# Reading a minibinder's interface with an anti-sigma factor antagonist

The starting design is a 93-residue minibinder that lays its second and fourth helices against an anti-sigma factor antagonist from Actinomycetota.

Target sequence: MSFDESRFSITEQALDASTSVFSVAGEIHVTTAPQFGAVLTEAVARGRTSMVIDLTAVGFIDSTGLSVLLTALRGVTRAGGRMALVCSNPTVLRLFEITRLDATFAIHAELEPACQAVQGAGSSTSGIP

Starting binder sequence: SLDEKGEKKAEIIFEKEKKKSPDAVLKAIFLLADKTNKIKDPKEFELNLFTAEHLIEKVKEEWGKTNKEALDVATQLEKQLYYKQKAFDAANN

The predicted pose of the binder on its target:
Amino acid sequence: MSFDESRFSITEQALDASTSVFSVAGEIHVTTAPQFGAVLTEAVARGRTSMVIDLTAVGFIDSTGLSVLLTALRGVTRAGGRMALVCSNPTVLRLFEITRLDATFAIHAELEPACQAVQGAGSSTSGIP
Amino acid sequence: SLDEKGEKKAEIIFEKEKKKSPDAVLKAIFLLADKTNKIKDPKEFELNLFTAEHLIEKVKEEWGKTNKEALDVATQLEKQLYYKQKAFDAANN
């Protein structure tokens, strides 16, 4: 079995005009983190200022992957939106806890509550009628 | 040697942090690994890597049979160190 052929995928599904769900699968480390980061950064630039990042199918994430998430959180926050994570992998959750990133990210066990938490955020225009 | 210096640093960290919790030791390992992202000096890189590796060995010895969650996190951190070494070697050769 080759470790250098680890699978990585990310797909986007729009929930509304400013909100997307990103379904991530595989492993996030030094070789896959650049693609992961580029997808999220480009989504914010396209007006996807709120996002749910579904990590349910992610088997491994390291500090480079966590840095991508932090960078995306900063971008979403500057755009006035919200970010939520979906994660149920006990080992990945324990990593968030020991690094105190569970206080930084809104982490949900299931997709639907995460989507509800971010929808509507940042979709308002700056003017009030 | 850098490995011996790393082992001595790991012993100091382990004895201090294990009094708090297994999670405190695992956090120390994560922070050492994360720190290597910004290290360009090969000696500094290797010292941090060896220290983290020796801490992982201590976690496995201390809790490997009694704390599955600590073992699983330590194993993920070990995999992280492997990829960091690989990336460092590629950038410097």
């Amino acid at each position: 079995m080759s470790f250098d052929e680890s699978r990585f995928s990310i797909t986007e599904q729009a929930l509304d005009a400013s909100t997307s769900v990103f379904s991530v699968a595989g492993e996030i480390h030094v070789t896959t983190a650049p693609q992961f980061g580029a997808v999220l950064t480009e989504a914010v630039a396209r007006g996807r200022t709120s996002m749910v990042i579904d990590l349910t199918a992610v088997g491994f994430i390291d500090s480079t992957g966590l840095s991508v998430l932090l960078t995306a959180l900063r971008g979403v926050t500057r755009a006035g939106g919200r970010m939520a994570l979906v994660c149920s992998n006990p080992t990945v959750l324990r990593l968030f806890e020991i690094t105190r990133l569970d206080a930084t990210f809104a982490i949900h066990a299931e997709l639907e509550p995460a989507c509800q938490a971010v929808q509507g955020a940042g979709s308002s225009t700056s003017g009030i009628p | 040697s850098l490995d011996e210096k790393g082992e001595k640093k790991a012993e100091i960290i382990f004895e201090k942090e294990k009094k708090k919790s297994p999670d405190a030791v695992l956090k120390a390992i994560f922070l050492l690994a994360d720190k290597t992202n910004k290290i360009k000096d090969p000696k500094e890189f290797e010292l941090n890597l060896f220290t983290a590796e020796h801490l992982i060995e201590k976690v496995k010895e201390e809790w490997g049979k009694t704390n599955k969650e600590a073992l699983d996190v330590a194993t993920q951190l070990e995999k992280q160190l492997y990829y960091k070494q690989k990336a460092f070697d590629a950038a410097n050769n």

Binder helix 2 covers a largely nonpolar patch on the target's helices, including Leu66, Leu95 and Ile98. Helix 4 runs from target Arg94 to the loops bearing Glu27 and Phe60, with a salt bridge at each end of that stretch. All structures and binding effects here are computed, and would need experiments to confirm them.

## The aromatic side chains

What happens with histidine in place of Phe30, on binder helix 2? The modelled interaction gets weaker. Phenylalanine rests against target Ser63, Leu66, Leu95 and Thr99, whereas histidine keeps only the serine and threonine. A smaller, more polar ring seems a poor partner for the leucines.

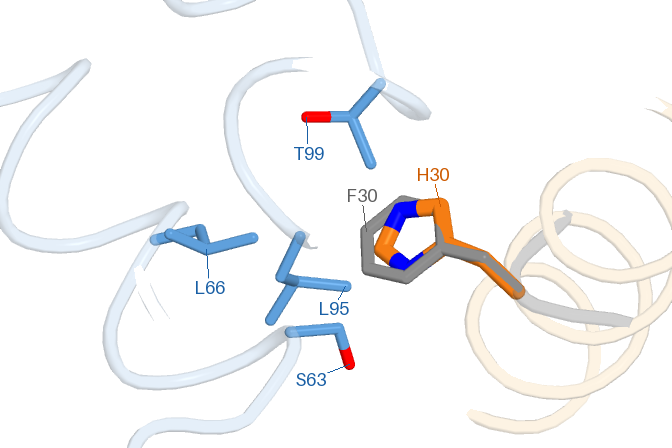
Histidine in place of Phe30 beside target Leu66 and Leu95, with the old side chain gray, the new one orange and target residues blue. The close-ups each come from a single predicted structure, whose polar contacts are dashed; the text follows the consensus of the predictions, so the two can differ.

How does serine in place of Tyr83, on helix 4, compare with the start? It is predicted to bind worse. The tyrosine lies against target His29 and Phe60; serine leaves both and touches target Phe3. Binder Gln80 also loses its hydrogen bond to the backbone of target Ser63. Serine is probably too small to cover these loops.

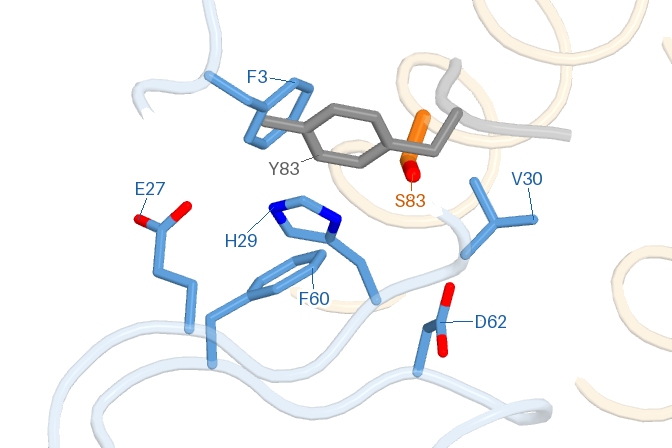
Serine in place of Tyr83, with target Phe3, His29 and Phe60.

What about threonine in place of Phe30? This candidate comes out far behind the start in the prediction. It has no reliable bound arrangement to inspect, but both replacements here suggest that the target's leucines call for a large nonpolar side chain.

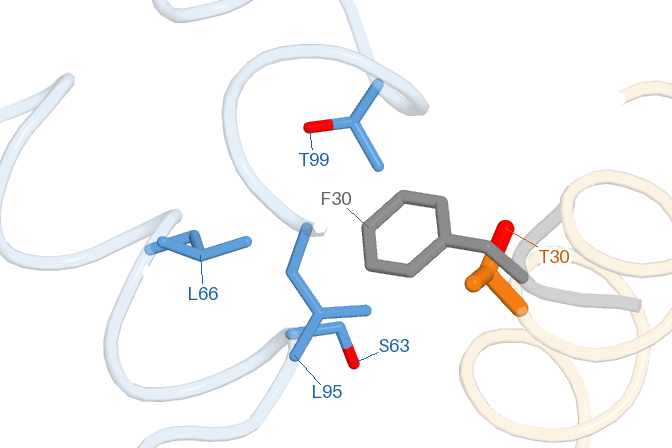
Threonine in place of Phe30, with target Ser63, Leu66, Leu95 and Thr99.

## The middle of helix 4

What does histidine in place of Val73 do? It makes the modelled interaction much weaker. Valine sits against target Arg94, and a bulkier, polar ring may not fit there, although the candidate's placement is too uncertain to tell.

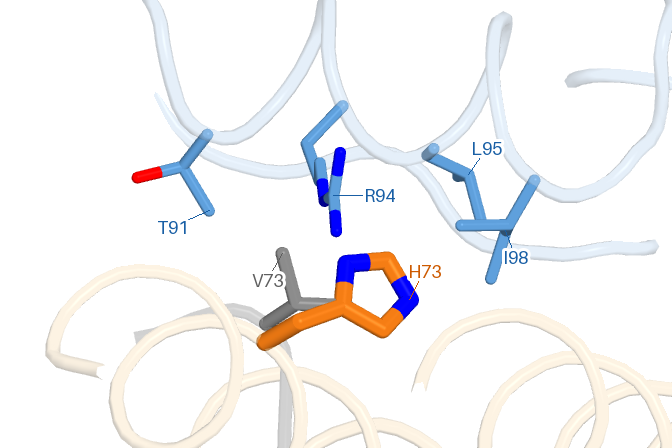
Histidine in place of Val73, near target Arg94 and Ile98.

And leucine in place of Gln76, one turn along? This candidate is predicted to bind better and becomes the current lead. Glutamine's hydrogen bond to the backbone of target Gly59 goes, but leucine still touches target Phe60 and Thr91, and binder Lys84 gains a hydrogen bond to target Thr64. Nonpolar contact beside the phenylalanine may be worth more than the lost bond.

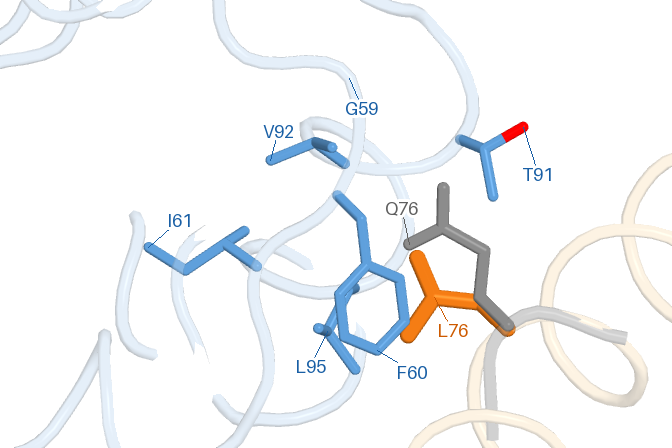
Leucine in place of Gln76, with target Gly59, Phe60 and Thr91.

## The salt bridges and their neighbours

With Leu76 carried forward, what follows from methionine in place of Lys27, tyrosine in place of Asp72, serine in place of Leu76 and isoleucine in place of Lys79? Predicted binding is far worse, and no dependable complex emerges. The set removes the leucine beside target Phe60 and the charge that pairs Lys79 with target Glu27. Either could matter, but their effects cannot be separated here.

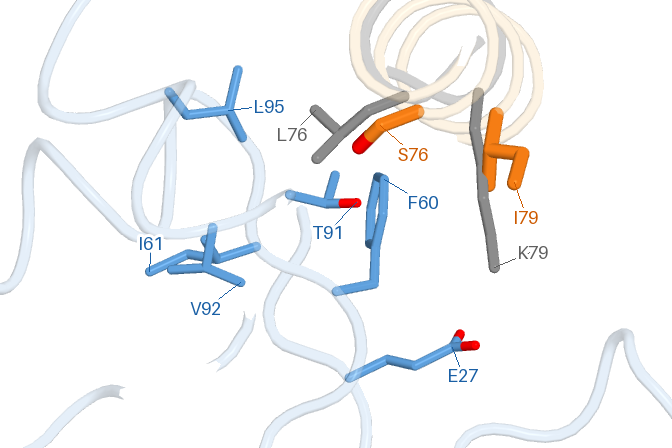
Serine in place of Leu76 and isoleucine in place of Lys79, near target Glu27 and Phe60.

How does the current lead respond to methionine in place of Asp23, arginine in place of Glu69, alanine in place of Val73 and glutamine in place of Tyr83? The modelled interaction gets much weaker, leaving the binder's position unresolved. Asp23 and Glu69 both form salt bridges with target Arg94. Removing both acids and adding a positive charge is plausibly costly, though the smaller side chains at 73 and 83 may contribute.

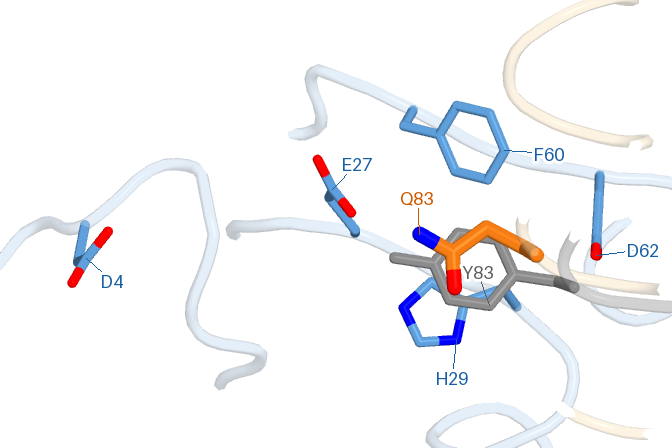
Glutamine in place of Tyr83, with target Glu27, His29 and Phe60.

Where does phenylalanine in place of Leu26, on helix 2, come out? About level in the prediction, so leucine stays. Either residue touches target Ile98, suggesting that the extra bulk adds little. Elsewhere, binder Tyr83 trades a hydrogen bond to target Glu27 for one to His29.

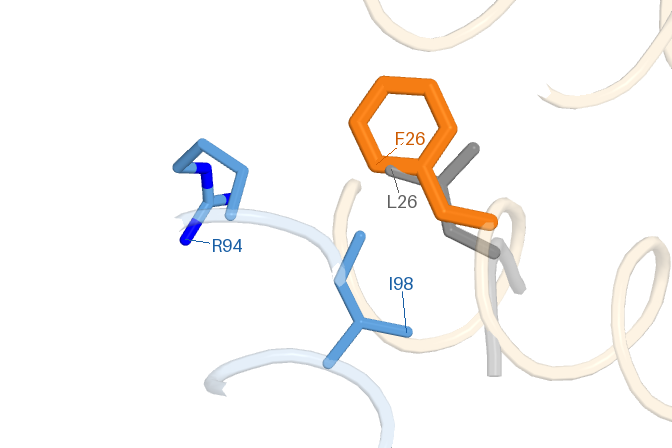
Phenylalanine in place of Leu26, beside target Arg94 and Ile98.

What of valine in place of Asp23, tyrosine in place of Leu76, arginine in place of Lys79 and leucine in place of Ala87? Together they fall far behind in the prediction. A salt-bridge partner for target Arg94 disappears, and larger side chains replace those facing target Phe60 and Val30. Crowding is possible, but there is no trustworthy structure to show it.

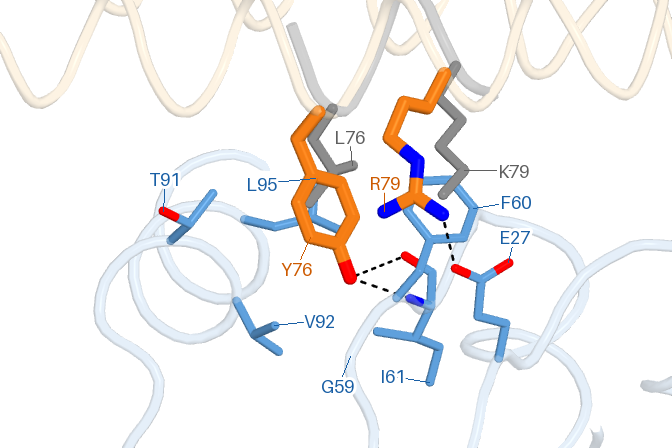
Tyrosine in place of Leu76 and arginine in place of Lys79, near target Glu27, Phe60 and Thr91.

## Around target Phe60 and Ser63

What would you expect from glutamate in place of Gln80, on helix 4? The modelled interaction gets much stronger, making this the current lead. Like glutamine, glutamate touches target Asp62 and hydrogen-bonds to the backbone of Ser63, but it also bonds to that serine's side chain. Binder Asn37 gains a bond to Ser63 too, while Lys84 loses its bond to target Thr64. Ser63 begins a helix, where exposed backbone NH groups often welcome a negative charge. That may outweigh repulsion from nearby Asp62.

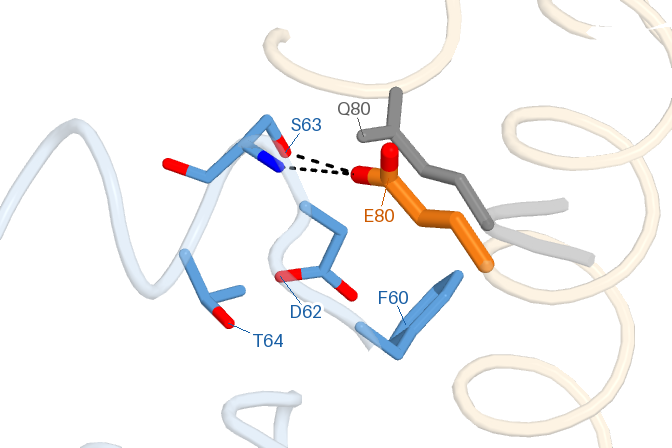
Glutamate in place of Gln80, with target Asp62, Ser63 and Thr64.

Building on Leu76 and Glu80, how do serine in place of Asn37, glutamine in place of Glu69, threonine in place of Asp72 and phenylalanine in place of Tyr83 fare? The candidate is predicted to bind far worse. Much of the packing survives, but position 37 loses its hydrogen bond to target Ser63, and position 83 its bond to target Glu27. At 69, the salt bridge to target Arg94 becomes a hydrogen bond. These polar losses may add up.

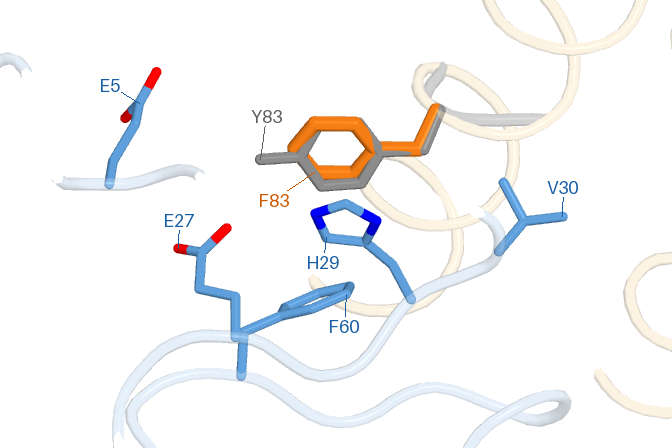
Phenylalanine in place of Tyr83, near target Glu27, His29 and Phe60.

What does tyrosine in place of Lys79 do by itself? It puts the candidate far behind in the prediction. Tyrosine still meets target Phe60, but the salt bridge to target Glu27 is gone, and binder Tyr83 loses contact with Phe60. The lysine's charge appears to supply something that packing cannot.

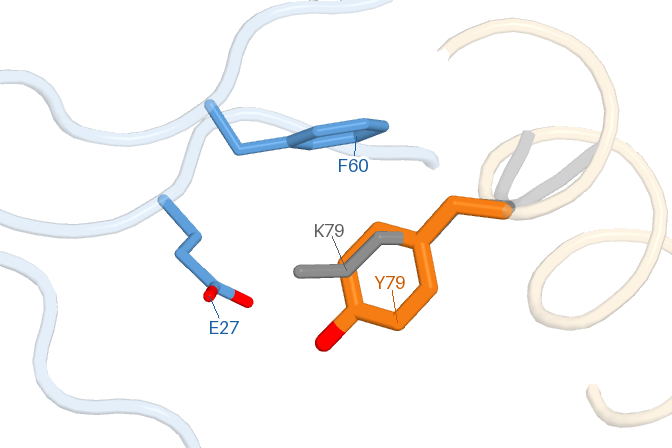
Tyrosine in place of Lys79, with target Glu27 and Phe60.

How about glutamate in place of both Asp34 and Val73, methionine in place of Leu76 and alanine in place of Lys79? The modelled interaction weakens greatly, with no settled binding position. Alanine cannot pair with target Glu27, and an acid replaces the valine beside target Arg94 and Ile98. Both are plausible costs, though neither is isolated.

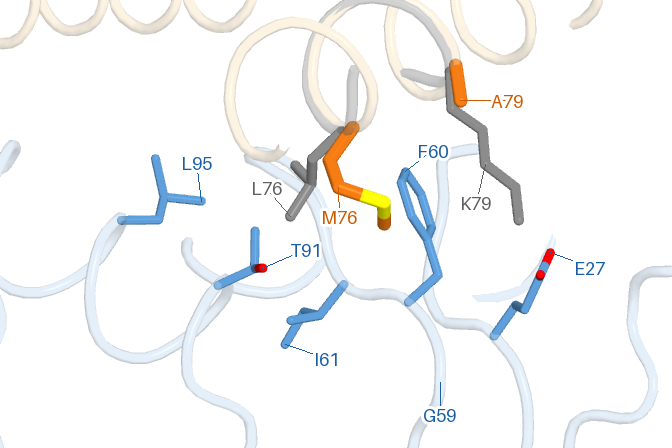
Methionine in place of Leu76 and alanine in place of Lys79, laid onto the earlier design's pose near target Glu27 and Phe60.

## Along helix 2

What comes of isoleucine in place of Ala33? It is predicted to bind worse. Both residues only graze target Ser63, so their own contacts do not explain the result, although binder Lys84 loses its hydrogen bond to that serine.

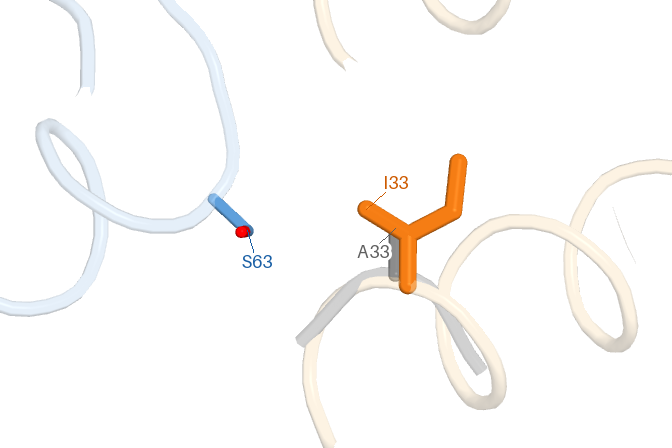
Isoleucine in place of Ala33, beside target Ser63.

And serine in place of Asp34, next door? Predicted binding is essentially unchanged, and aspartate is kept. The shorter serine hardly reaches target Ser63, and binder Ala87 loses contact with target Val30, suggesting that neither contact contributes much in this design.

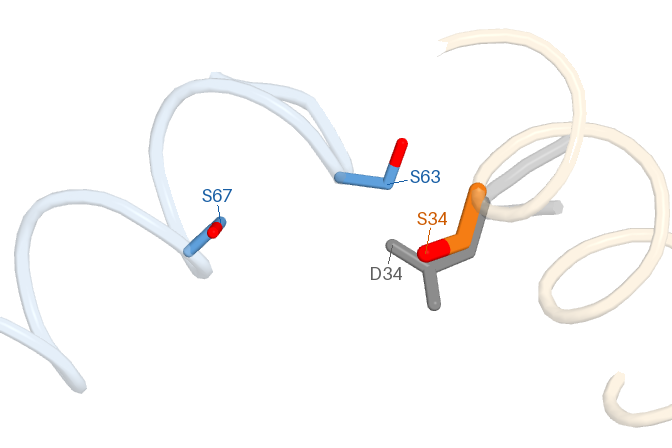
Serine in place of Asp34, with target Ser63 and Ser67.

What happens with tyrosine in place of Lys27, lysine in place of Glu61, valine in place of Ala70 and alanine in place of Lys84? This candidate comes out ahead in the prediction and becomes the current lead. Where Lys27 touches target Ile98, tyrosine spans Ile98 and Thr99. Ala84 gives up lysine's hydrogen bond to target Ser63; binder Asp34 gains one as Asn37 shifts to target Val30 and Thr64. Positions 61, on helix 3, and 70, on helix 4, have no lasting target contact before or after. The tyrosine's broader coverage may help, but the gain belongs to the whole set.

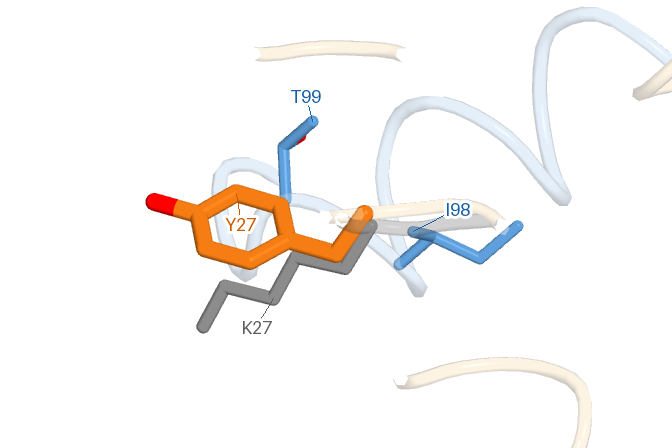
Tyrosine in place of Lys27, against target Ile98 and Thr99.

## The whole interface

That candidate is the best overall, predicted to bind far better than the start. It carries Tyr27, Lys61, Val70, Leu76, Glu80 and Ala84.

Final binder sequence: SLDEKGEKKAEIIFEKEKKKSPDAVLYAIFLLADKTNKIKDPKEFELNLFTAEHLIEKVKKEWGKTNKEVLDVATLLEKELYYAQKAFDAANN

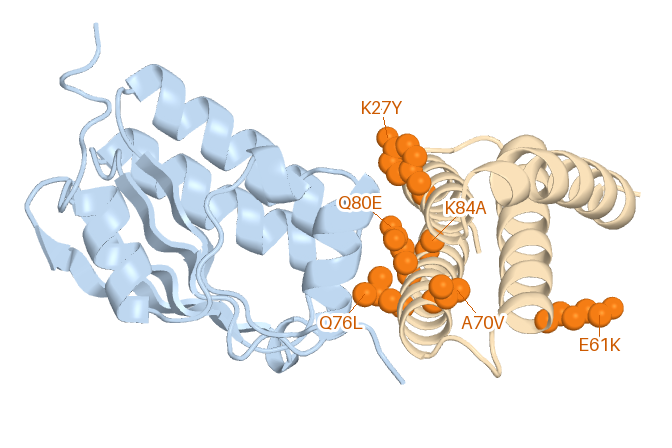
The final complex, with the target pale blue, the binder pale orange and side chains that differ from the start as orange spheres.

So what does this target want from a binder? The predictions favor phenylalanine at 30 against target Leu66 and Leu95, leucine at 76 beside target Phe60, and tyrosine at 83 across target His29 and Phe60. Among polar contacts, they favor glutamate at 80 to hydrogen-bond with target Ser63, and lysine at 79 to pair with target Glu27. Acids at 23 and 69 facing target Arg94, and tyrosine at 27, also look useful, though that evidence comes only from combined replacements.

Binder positions 26 and 34 each tolerate the single replacement tried. The predictions argue against smaller, polar residues at 30, serine at 83, added bulk at 33, histidine at 73, and giving up the positive charge at 79.